# Minibinder replacements against an anaerobic benzoate catabolism transcriptional regulator

Our target is this regulator from Bacillota, possibly a single domain of it: MNKIKALREKLRISIYDIAKVTGLAPSYVSNLEHGRRTNPSLEVMQKISSALGEKVEEVFKLNQEPDKKARMNILK

Our starting design is a 74-residue minibinder: QSKLEEFLRYRDLILEDVRQNYPGMSGISERDFDRFMAFVLRKAEERGRESEDLAELINEYAEEFVREHLAAQQ

Co-folded model of the target and the binder:
Amino acid sequence: MNKIKALREKLRISIYDIAKVTGLAPSYVSNLEHGRRTNPSLEVMQKISSALGEKVEEVFKLNQEPDKKARMNILK
Amino acid sequence: QSKLEEFLRYRDLILEDVRQNYPGMSGISERDFDRFMAFVLRKAEERGRESEDLAELINEYAEEFVREHLAAQQ
Repeated sequence: MNKIKALREKLRISIYDIAKVTGLAPSYVSNLEHGRRTNPSLEVMQKISSALGEKVEEVFKLNQEPDKKARMNILK
Repeated sequence: QSKLEEFLRYRDLILEDVRQNYPGMSGISERDFDRFMAFVLRKAEERGRESEDLAELINEYAEEFVREHLAAQQ
């Protein structure tokens, strides 16, 4: 799960603020933040993270999901 | 802050998104789009969902609007 919704709500910005700045479709941004779309490109991740003022790994749970993924590998 | 203010601020962006990405709405007129948005805001109020993001409300009620208000035109 990414942190897009949590971070944008903390900043009090809307999905449309992100869409306007990034050039991404508002429906795509909404689908991505709710997990209905997955595997965004690096370019998409960079655009959204820049709009939120955060690093890609912070927004897209790379600092959490890599840890969870590493733990899953240990279990395997 | 208000959903109406957010809609009015981002009307053109929302319209383009709806035309591009919502089944049954690719040819929606600006008049029917304004009716759709009024429908969304009214449904959110009726169903106590005013705290949800406008983009999610649009996503939730698009199919219902197409079925109830556009299908006879398609």

Now the site. The target presents a mostly helical surface, with Ile15, Tyr16 and Pro26 offering nonpolar contact and Ser14, Ser27 and Ser30 offering hydroxyl groups. Around them lie His34 and charged residues such as Lys5, Arg8, Asp17 and Arg36. The binder meets this surface with its first and third helices and with loop residues.

Every structure and binding outcome here comes from computation, not experiment. We make each variant from the current lead, the best design so far, and judge it against that lead.

## p.Asp53Leu

We begin in a binder loop, where Asp53 forms salt bridges with target Lys5 and Arg8 but also sits near the target's like-charged Glu9 and Glu33. Put leucine here, and computed binding goes down sharply. The variant cannot be placed on the target with confidence, so we have no new contacts to read. Presumably the salt bridges are worth more than the nearby repulsion costs.

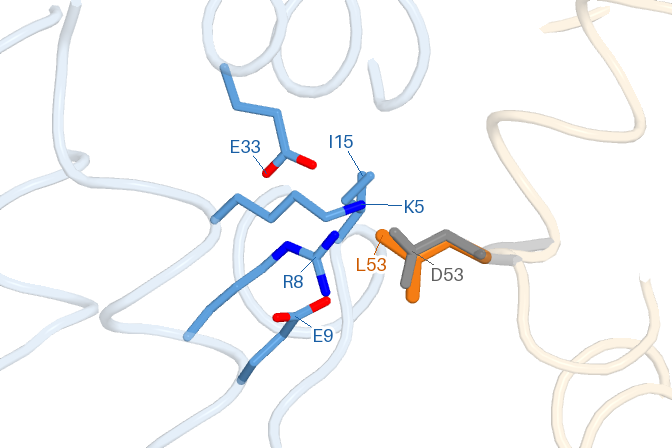
Here p.Asp53Leu is laid onto the earlier pose, with the old side chain gray, the new one orange, and target Lys5, Arg8, Glu9, Ile15 and Glu33 blue. Each close-up shows one of several predicted models, with close polar atoms joined by dashes; the text counts only contacts that most of the models share.

## p.Leu13Ala

On the binder's first helix, Leu13 rests against target Tyr16 and Pro26. Shortening it to alanine is expected to reduce affinity greatly. Ala13 keeps no consistent contact with the target; a methyl group is probably too short to reach those rings.

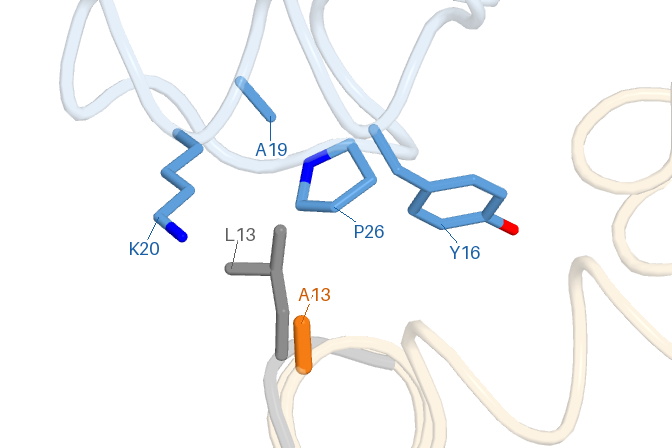
The p.Leu13Ala site is shown with target Tyr16, Ala19, Lys20 and Pro26.

## p.Asn59His

Over on the third helix, binder Asn59 only grazes target Arg36. With histidine, computed binding goes up. His59 packs against that arginine, plausibly because a flat ring makes a good partner for its flat guanidinium group. This variant becomes the current lead.

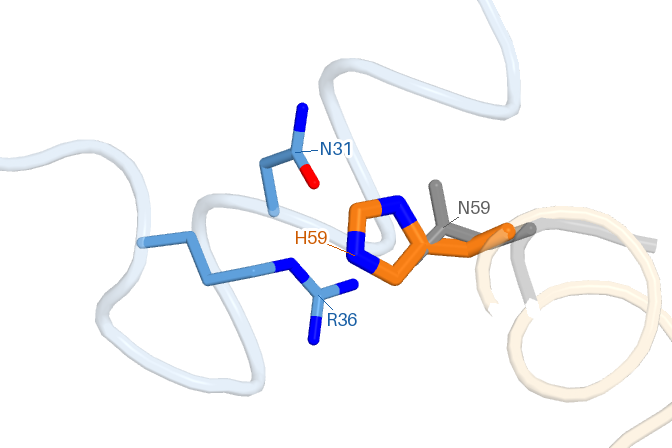
We see p.Asn59His beside target Asn31 and Arg36.

## p.Glu6Leu

Binder Glu6, early in the first helix, lies against target Tyr16. A leucine replacement is expected to reduce affinity. Leu6 contacts target Ser14 instead, and a small polar residue may be a poor substitute for the tyrosine in this design. We keep glutamate.

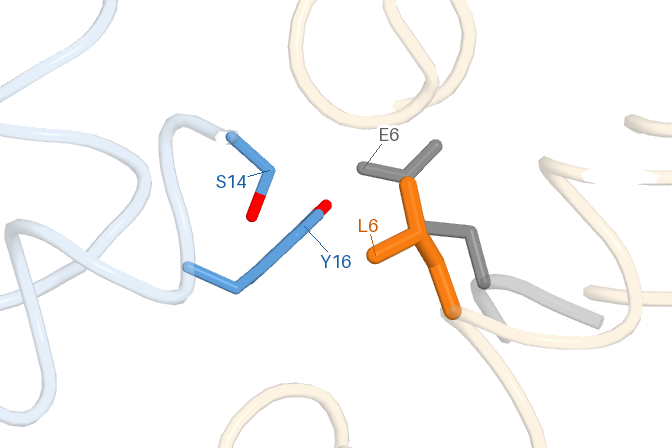
Target Ser14 and Tyr16 accompany p.Glu6Leu.

## p.Ala55Trp

Ala55, in the binder's third helix, nestles against target Ile15 and Tyr16 and makes a backbone hydrogen bond to the tyrosine. What happens with tryptophan? Computed binding goes down steeply.

Trp55 retains the packing and reaches target Ser27 and Ser30, but the backbone bond disappears. Elsewhere, binder Glu6 trades target Tyr16 for Ser14, and binder Tyr10 gains packing on target Asp17 and Lys20, while binder Asp17 and Tyr22 stop packing against target Ser27. The bulky ring seems to shift the whole binder.

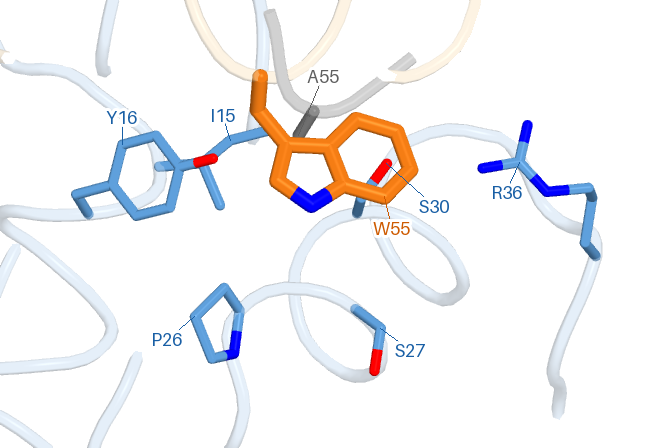
This view places p.Ala55Trp among target Ile15, Tyr16, Pro26, Ser27, Ser30 and Arg36.

## p.Glu56His

Next door, binder Glu56 hydrogen-bonds to target Ser30 and His34, packs against His34, and forms a salt bridge with Arg36. Histidine leaves computed binding essentially unchanged. His56 still rests on target His34 and now hydrogen-bonds to Arg36, suggesting that a neutral polar group can stand in for the charge. The current lead stays.

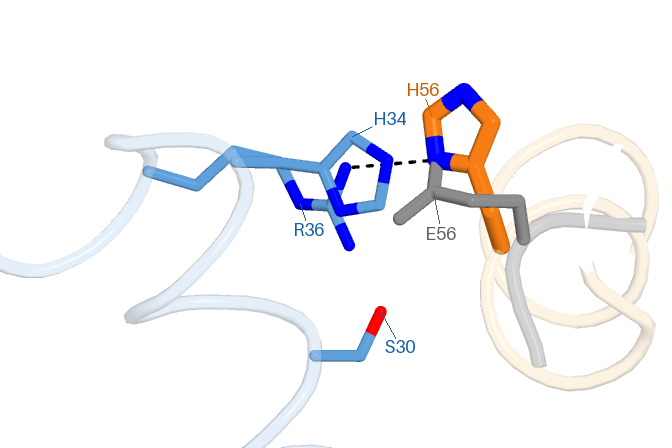
Around p.Glu56His are target Ser30, His34 and Arg36.

## p.Asn21Gln

Asn21, on the binder's first helix, brushes target Ala25 and Ser27. Glutamine adds just one methylene, and it is expected to reduce affinity substantially. Gln21 packs against and hydrogen-bonds to target Ser27, while binder Tyr22 loses its contact with that serine. The longer side chain may crowd out its neighbor, though this hardly explains so large a drop.

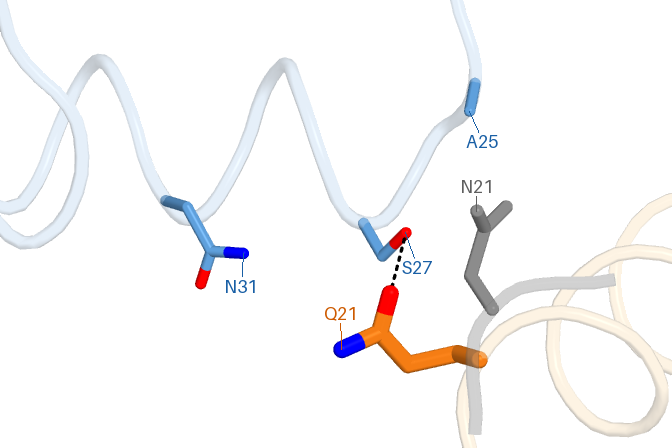
The close-up shows p.Asn21Gln with target Ala25, Ser27 and Asn31.

## p.Ile14Arg

Binder Ile14 is another first-helix residue leaning on target Tyr16. When arginine takes its place, computed binding goes down a long way. No reliable bound arrangement emerges. My inference is that a long, charged side chain fits badly where a compact hydrocarbon meets the ring.

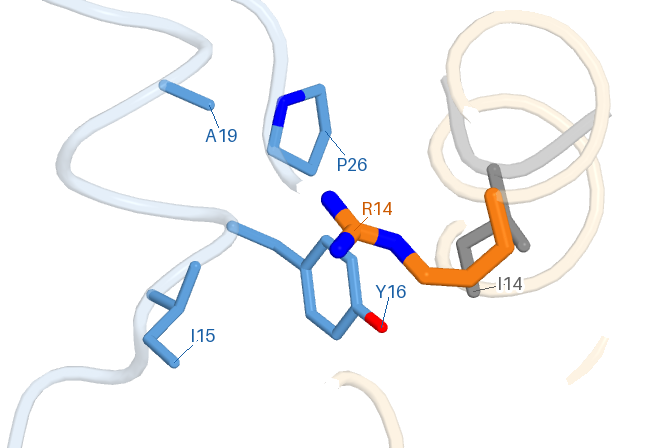
Laid onto the earlier pose, p.Ile14Arg appears with target Ile15, Tyr16, Ala19 and Pro26.

## p.Leu13Met

We return to binder Leu13 and its partners, target Tyr16 and Pro26. Methionine here is expected to enhance affinity. Met13 keeps both partners and extends to target Ala19 and Lys20. Binder Glu6 also gains a hydrogen bond to target Ser14, and binder Tyr10 gains packing on target Asp17. A longer, flexible, nonpolar chain probably fills this patch more completely. We carry it forward alongside His59.

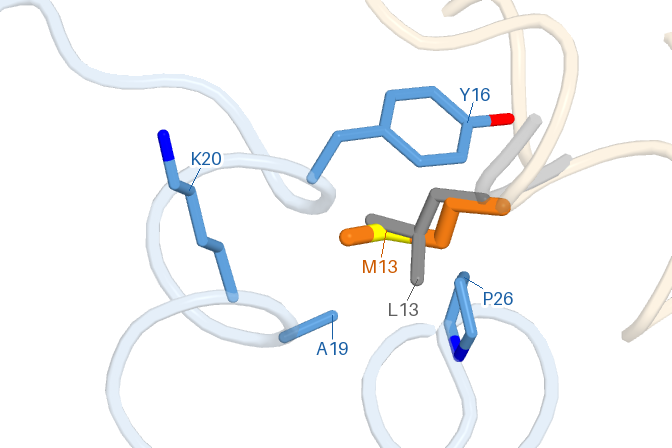
Target Tyr16, Ala19, Lys20 and Pro26 surround p.Leu13Met.

## p.Tyr10Ala

A helical turn away, binder Tyr10 lies against target Tyr16 and Asp17 and hydrogen-bonds to the aspartate. Trim it to alanine, and computed binding goes down. Ala10 still touches target Tyr16, but the aspartate contacts vanish, as does the bond from binder Glu6 to target Ser14. The ring and its hydroxyl apparently supply reach that alanine lacks.

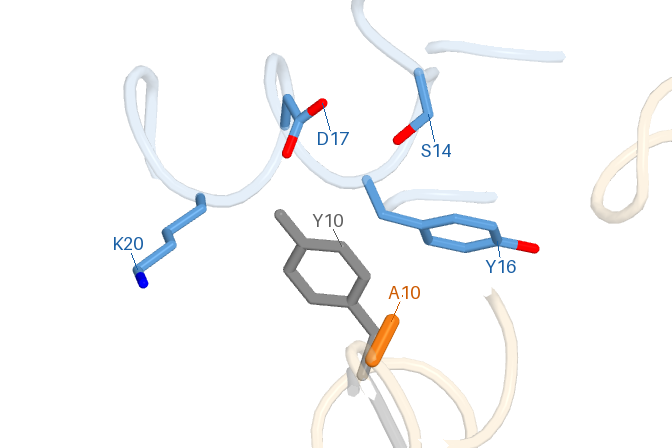
Here is p.Tyr10Ala with target Ser14, Tyr16, Asp17 and Lys20.

## p.Ile58Val

In the binder's third helix, Ile58 has only a glancing contact with target Tyr16. Valine is expected to leave affinity about where it is. Val58 is just as marginal, so the missing carbon probably contributes little to the interface. Isoleucine remains.

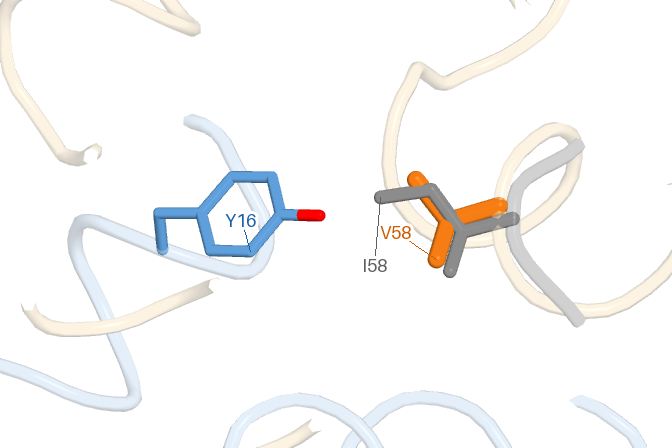
Only target Tyr16 is drawn beside p.Ile58Val.

## p.His59Gln

In the current lead, binder His59 both packs against and hydrogen-bonds to target Arg36. Changing it to glutamine is expected to reduce affinity. Gln59 hydrogen-bonds to target Asn31 and Arg36, and binder Glu56 picks up bonds to target Ser30 and His34, yet the packing on the arginine is gone. Both amides, asparagine and glutamine, trail histidine, which suggests that the ring's packing matters more than added hydrogen bonds.

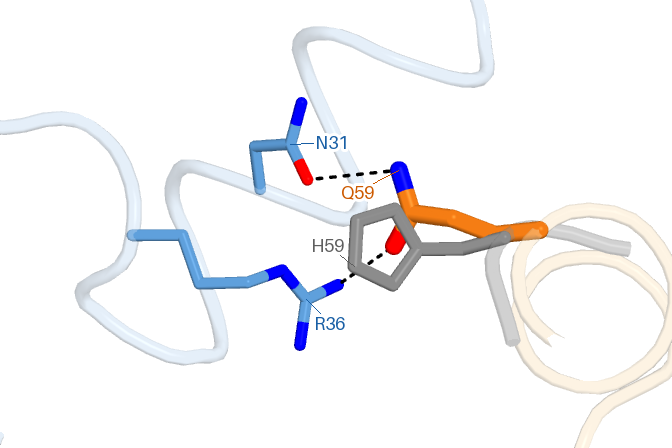
We see p.His59Gln next to target Asn31 and Arg36.

## p.Arg9Glu

Binder Arg9, on the first helix, makes only faint contact with target Asp17. We reverse its charge with glutamate, and computed binding goes up. Binder Glu9 has no lasting target contact, and binder Glu6 loses its bond to target Ser14, so the contacts do not explain the gain. Overall charge or an effect within the binder might be responsible. Glu9 joins Met13 and His59 in the current lead.

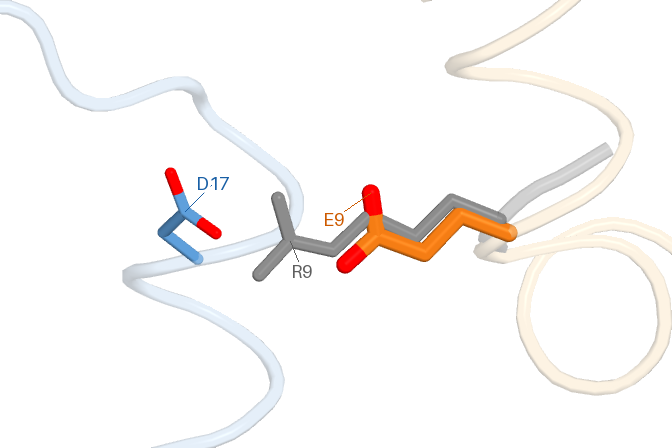
The p.Arg9Glu replacement is drawn with target Asp17.

## p.Met13Gln

Binder Met13 spans target Tyr16, Ala19, Lys20 and Pro26. Glutamine, similar in length but polar, is expected to reduce affinity severely. Gln13 hydrogen-bonds to the backbone of target Tyr16 and still touches Tyr16 and Pro26, but no longer packs on Ala19 or Lys20. Taken with alanine and leucine, this suggests the position needs both reach and nonpolar character.

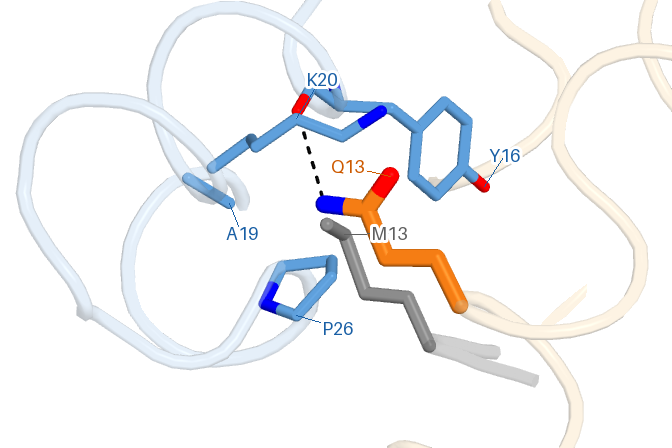
This close-up sets p.Met13Gln against target Tyr16, Ala19, Lys20 and Pro26.

## p.Ala55Tyr

Back at binder Ala55, with its packing on target Ile15 and Tyr16 and its backbone bond to Tyr16, we now introduce tyrosine. Computed binding goes down. Tyr55 adds contacts with target Pro26, Ser27 and Ser30 but forfeits the backbone bond. As with tryptophan, binder Asp17 and Tyr22 lose their packing on target Ser27, and Glu6 moves from target Tyr16 to Ser14. A large ring likely prevents the close approach that alanine allows.

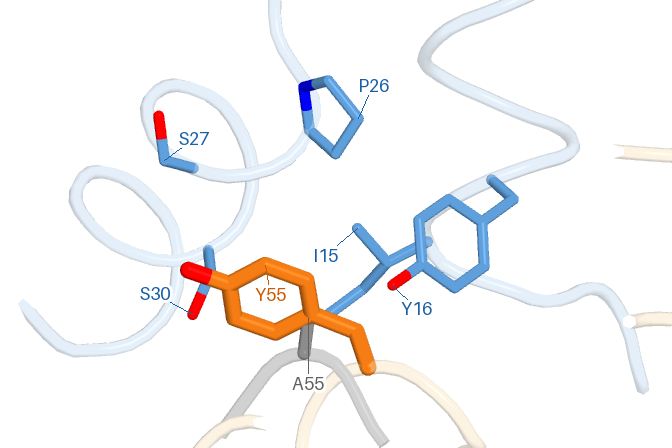
Target Ile15, Tyr16, Pro26, Ser27 and Ser30 frame p.Ala55Tyr.

## p.Asp17Tyr

The binder's own Asp17, in the first helix, packs against target Pro26 and Ser27 and hydrogen-bonds to both the side chain and backbone of the serine. With tyrosine, computed binding goes down dramatically. The prediction no longer settles on a trustworthy complex. A small carboxylate is well suited to accepting those bonds, and a bulky phenol probably cannot reproduce the geometry.

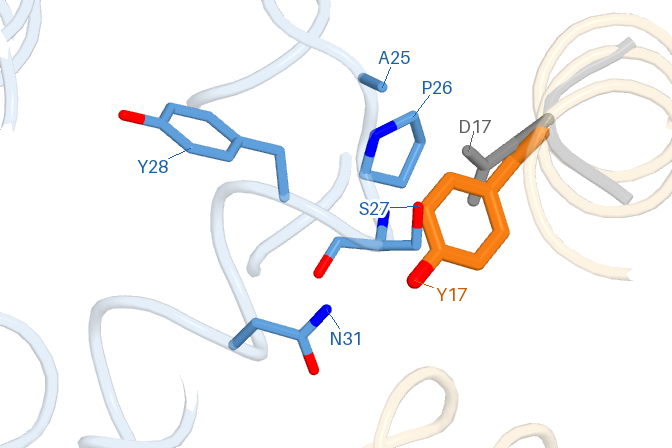
Overlaid on the earlier pose, p.Asp17Tyr is shown with target Ala25, Pro26, Ser27, Tyr28 and Asn31.

## p.Glu6Leu, with Glu9 and Met13 present

Binder Glu6 still lies against target Tyr16, and we repeat the leucine replacement on the current lead. This time computed binding holds roughly steady. Leu6 again contacts target Ser14. Binder Tyr10 gains packing on target Lys20, while binder Glu9 comes near the like-charged target Asp17. The added packing may offset the cost, so this replacement's effect seems to depend on its surroundings. We retain Glu6.

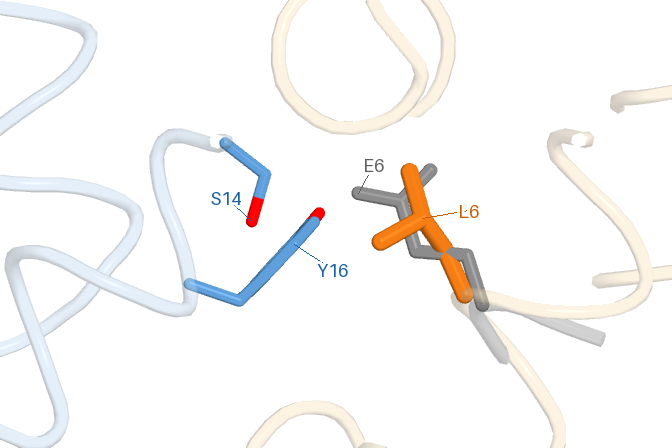
Again, p.Glu6Leu appears with target Ser14 and Tyr16.

## p.Asp32Glu

Asp32 sits on the binder's second helix, with no persistent target contact. Lengthening it to glutamate is expected to make little difference to affinity. Glu32 is equally detached and keeps the same charge, which would account for the result. The current lead stands.

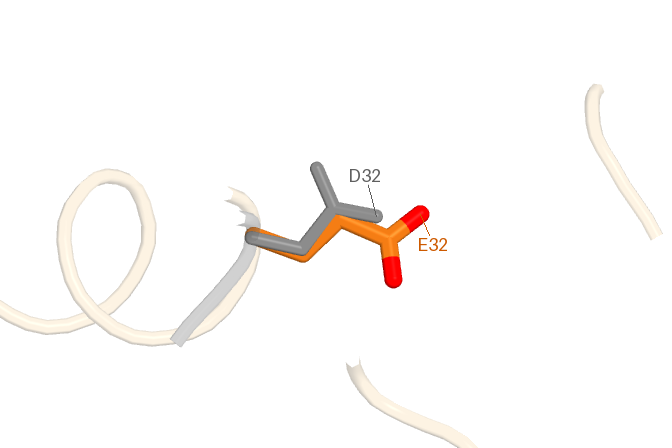
No target residue is close enough to be drawn with p.Asp32Glu.

## p.Arg9Glu + p.Leu13Met + p.Asn59His

The best design overall carries these three replacements: QSKLEEFLEYRDMILEDVRQNYPGMSGISERDFDRFMAFVLRKAEERGRESEDLAELIHEYAEEFVREHLAAQQ

Its interface is modelled with confidence, and its predicted binding is far better than the starting design's.

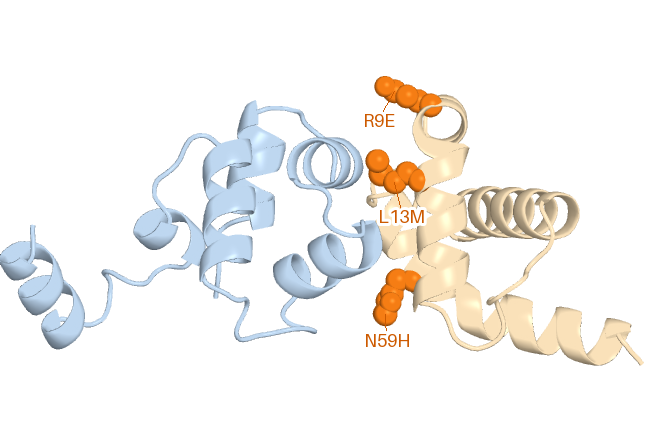
The whole final complex has the target pale blue, the binder pale orange, and the side chains that differ from the start as orange spheres.

So what does this target want? The predictions favor a binder that surrounds target Tyr16, using Tyr10, Met13, Ile14, Leu54 and Ala55. Binder position 13 does best with a long, flexible, nonpolar side chain, and position 14 prefers isoleucine to arginine. Tyrosine at 10 also reaches target Asp17, while a small residue at 55 preserves the backbone hydrogen bond.

Around that center, the predictions favor binder aspartates at 17, for target Ser27, and at 53, for target Lys5 and Arg8. Histidine at binder position 59 suits target Arg36. Binder positions 32, 56 and 58 tolerate the replacements tried, position 6 depends on context, and glutamate at 9 helps for reasons the contacts leave open.

In these models, the things to avoid are large rings at binder positions 17 and 55, a short or polar residue at 13, alanine at 10, arginine at 14, glutamine at 21 or 59, and leucine in place of the charge at 53.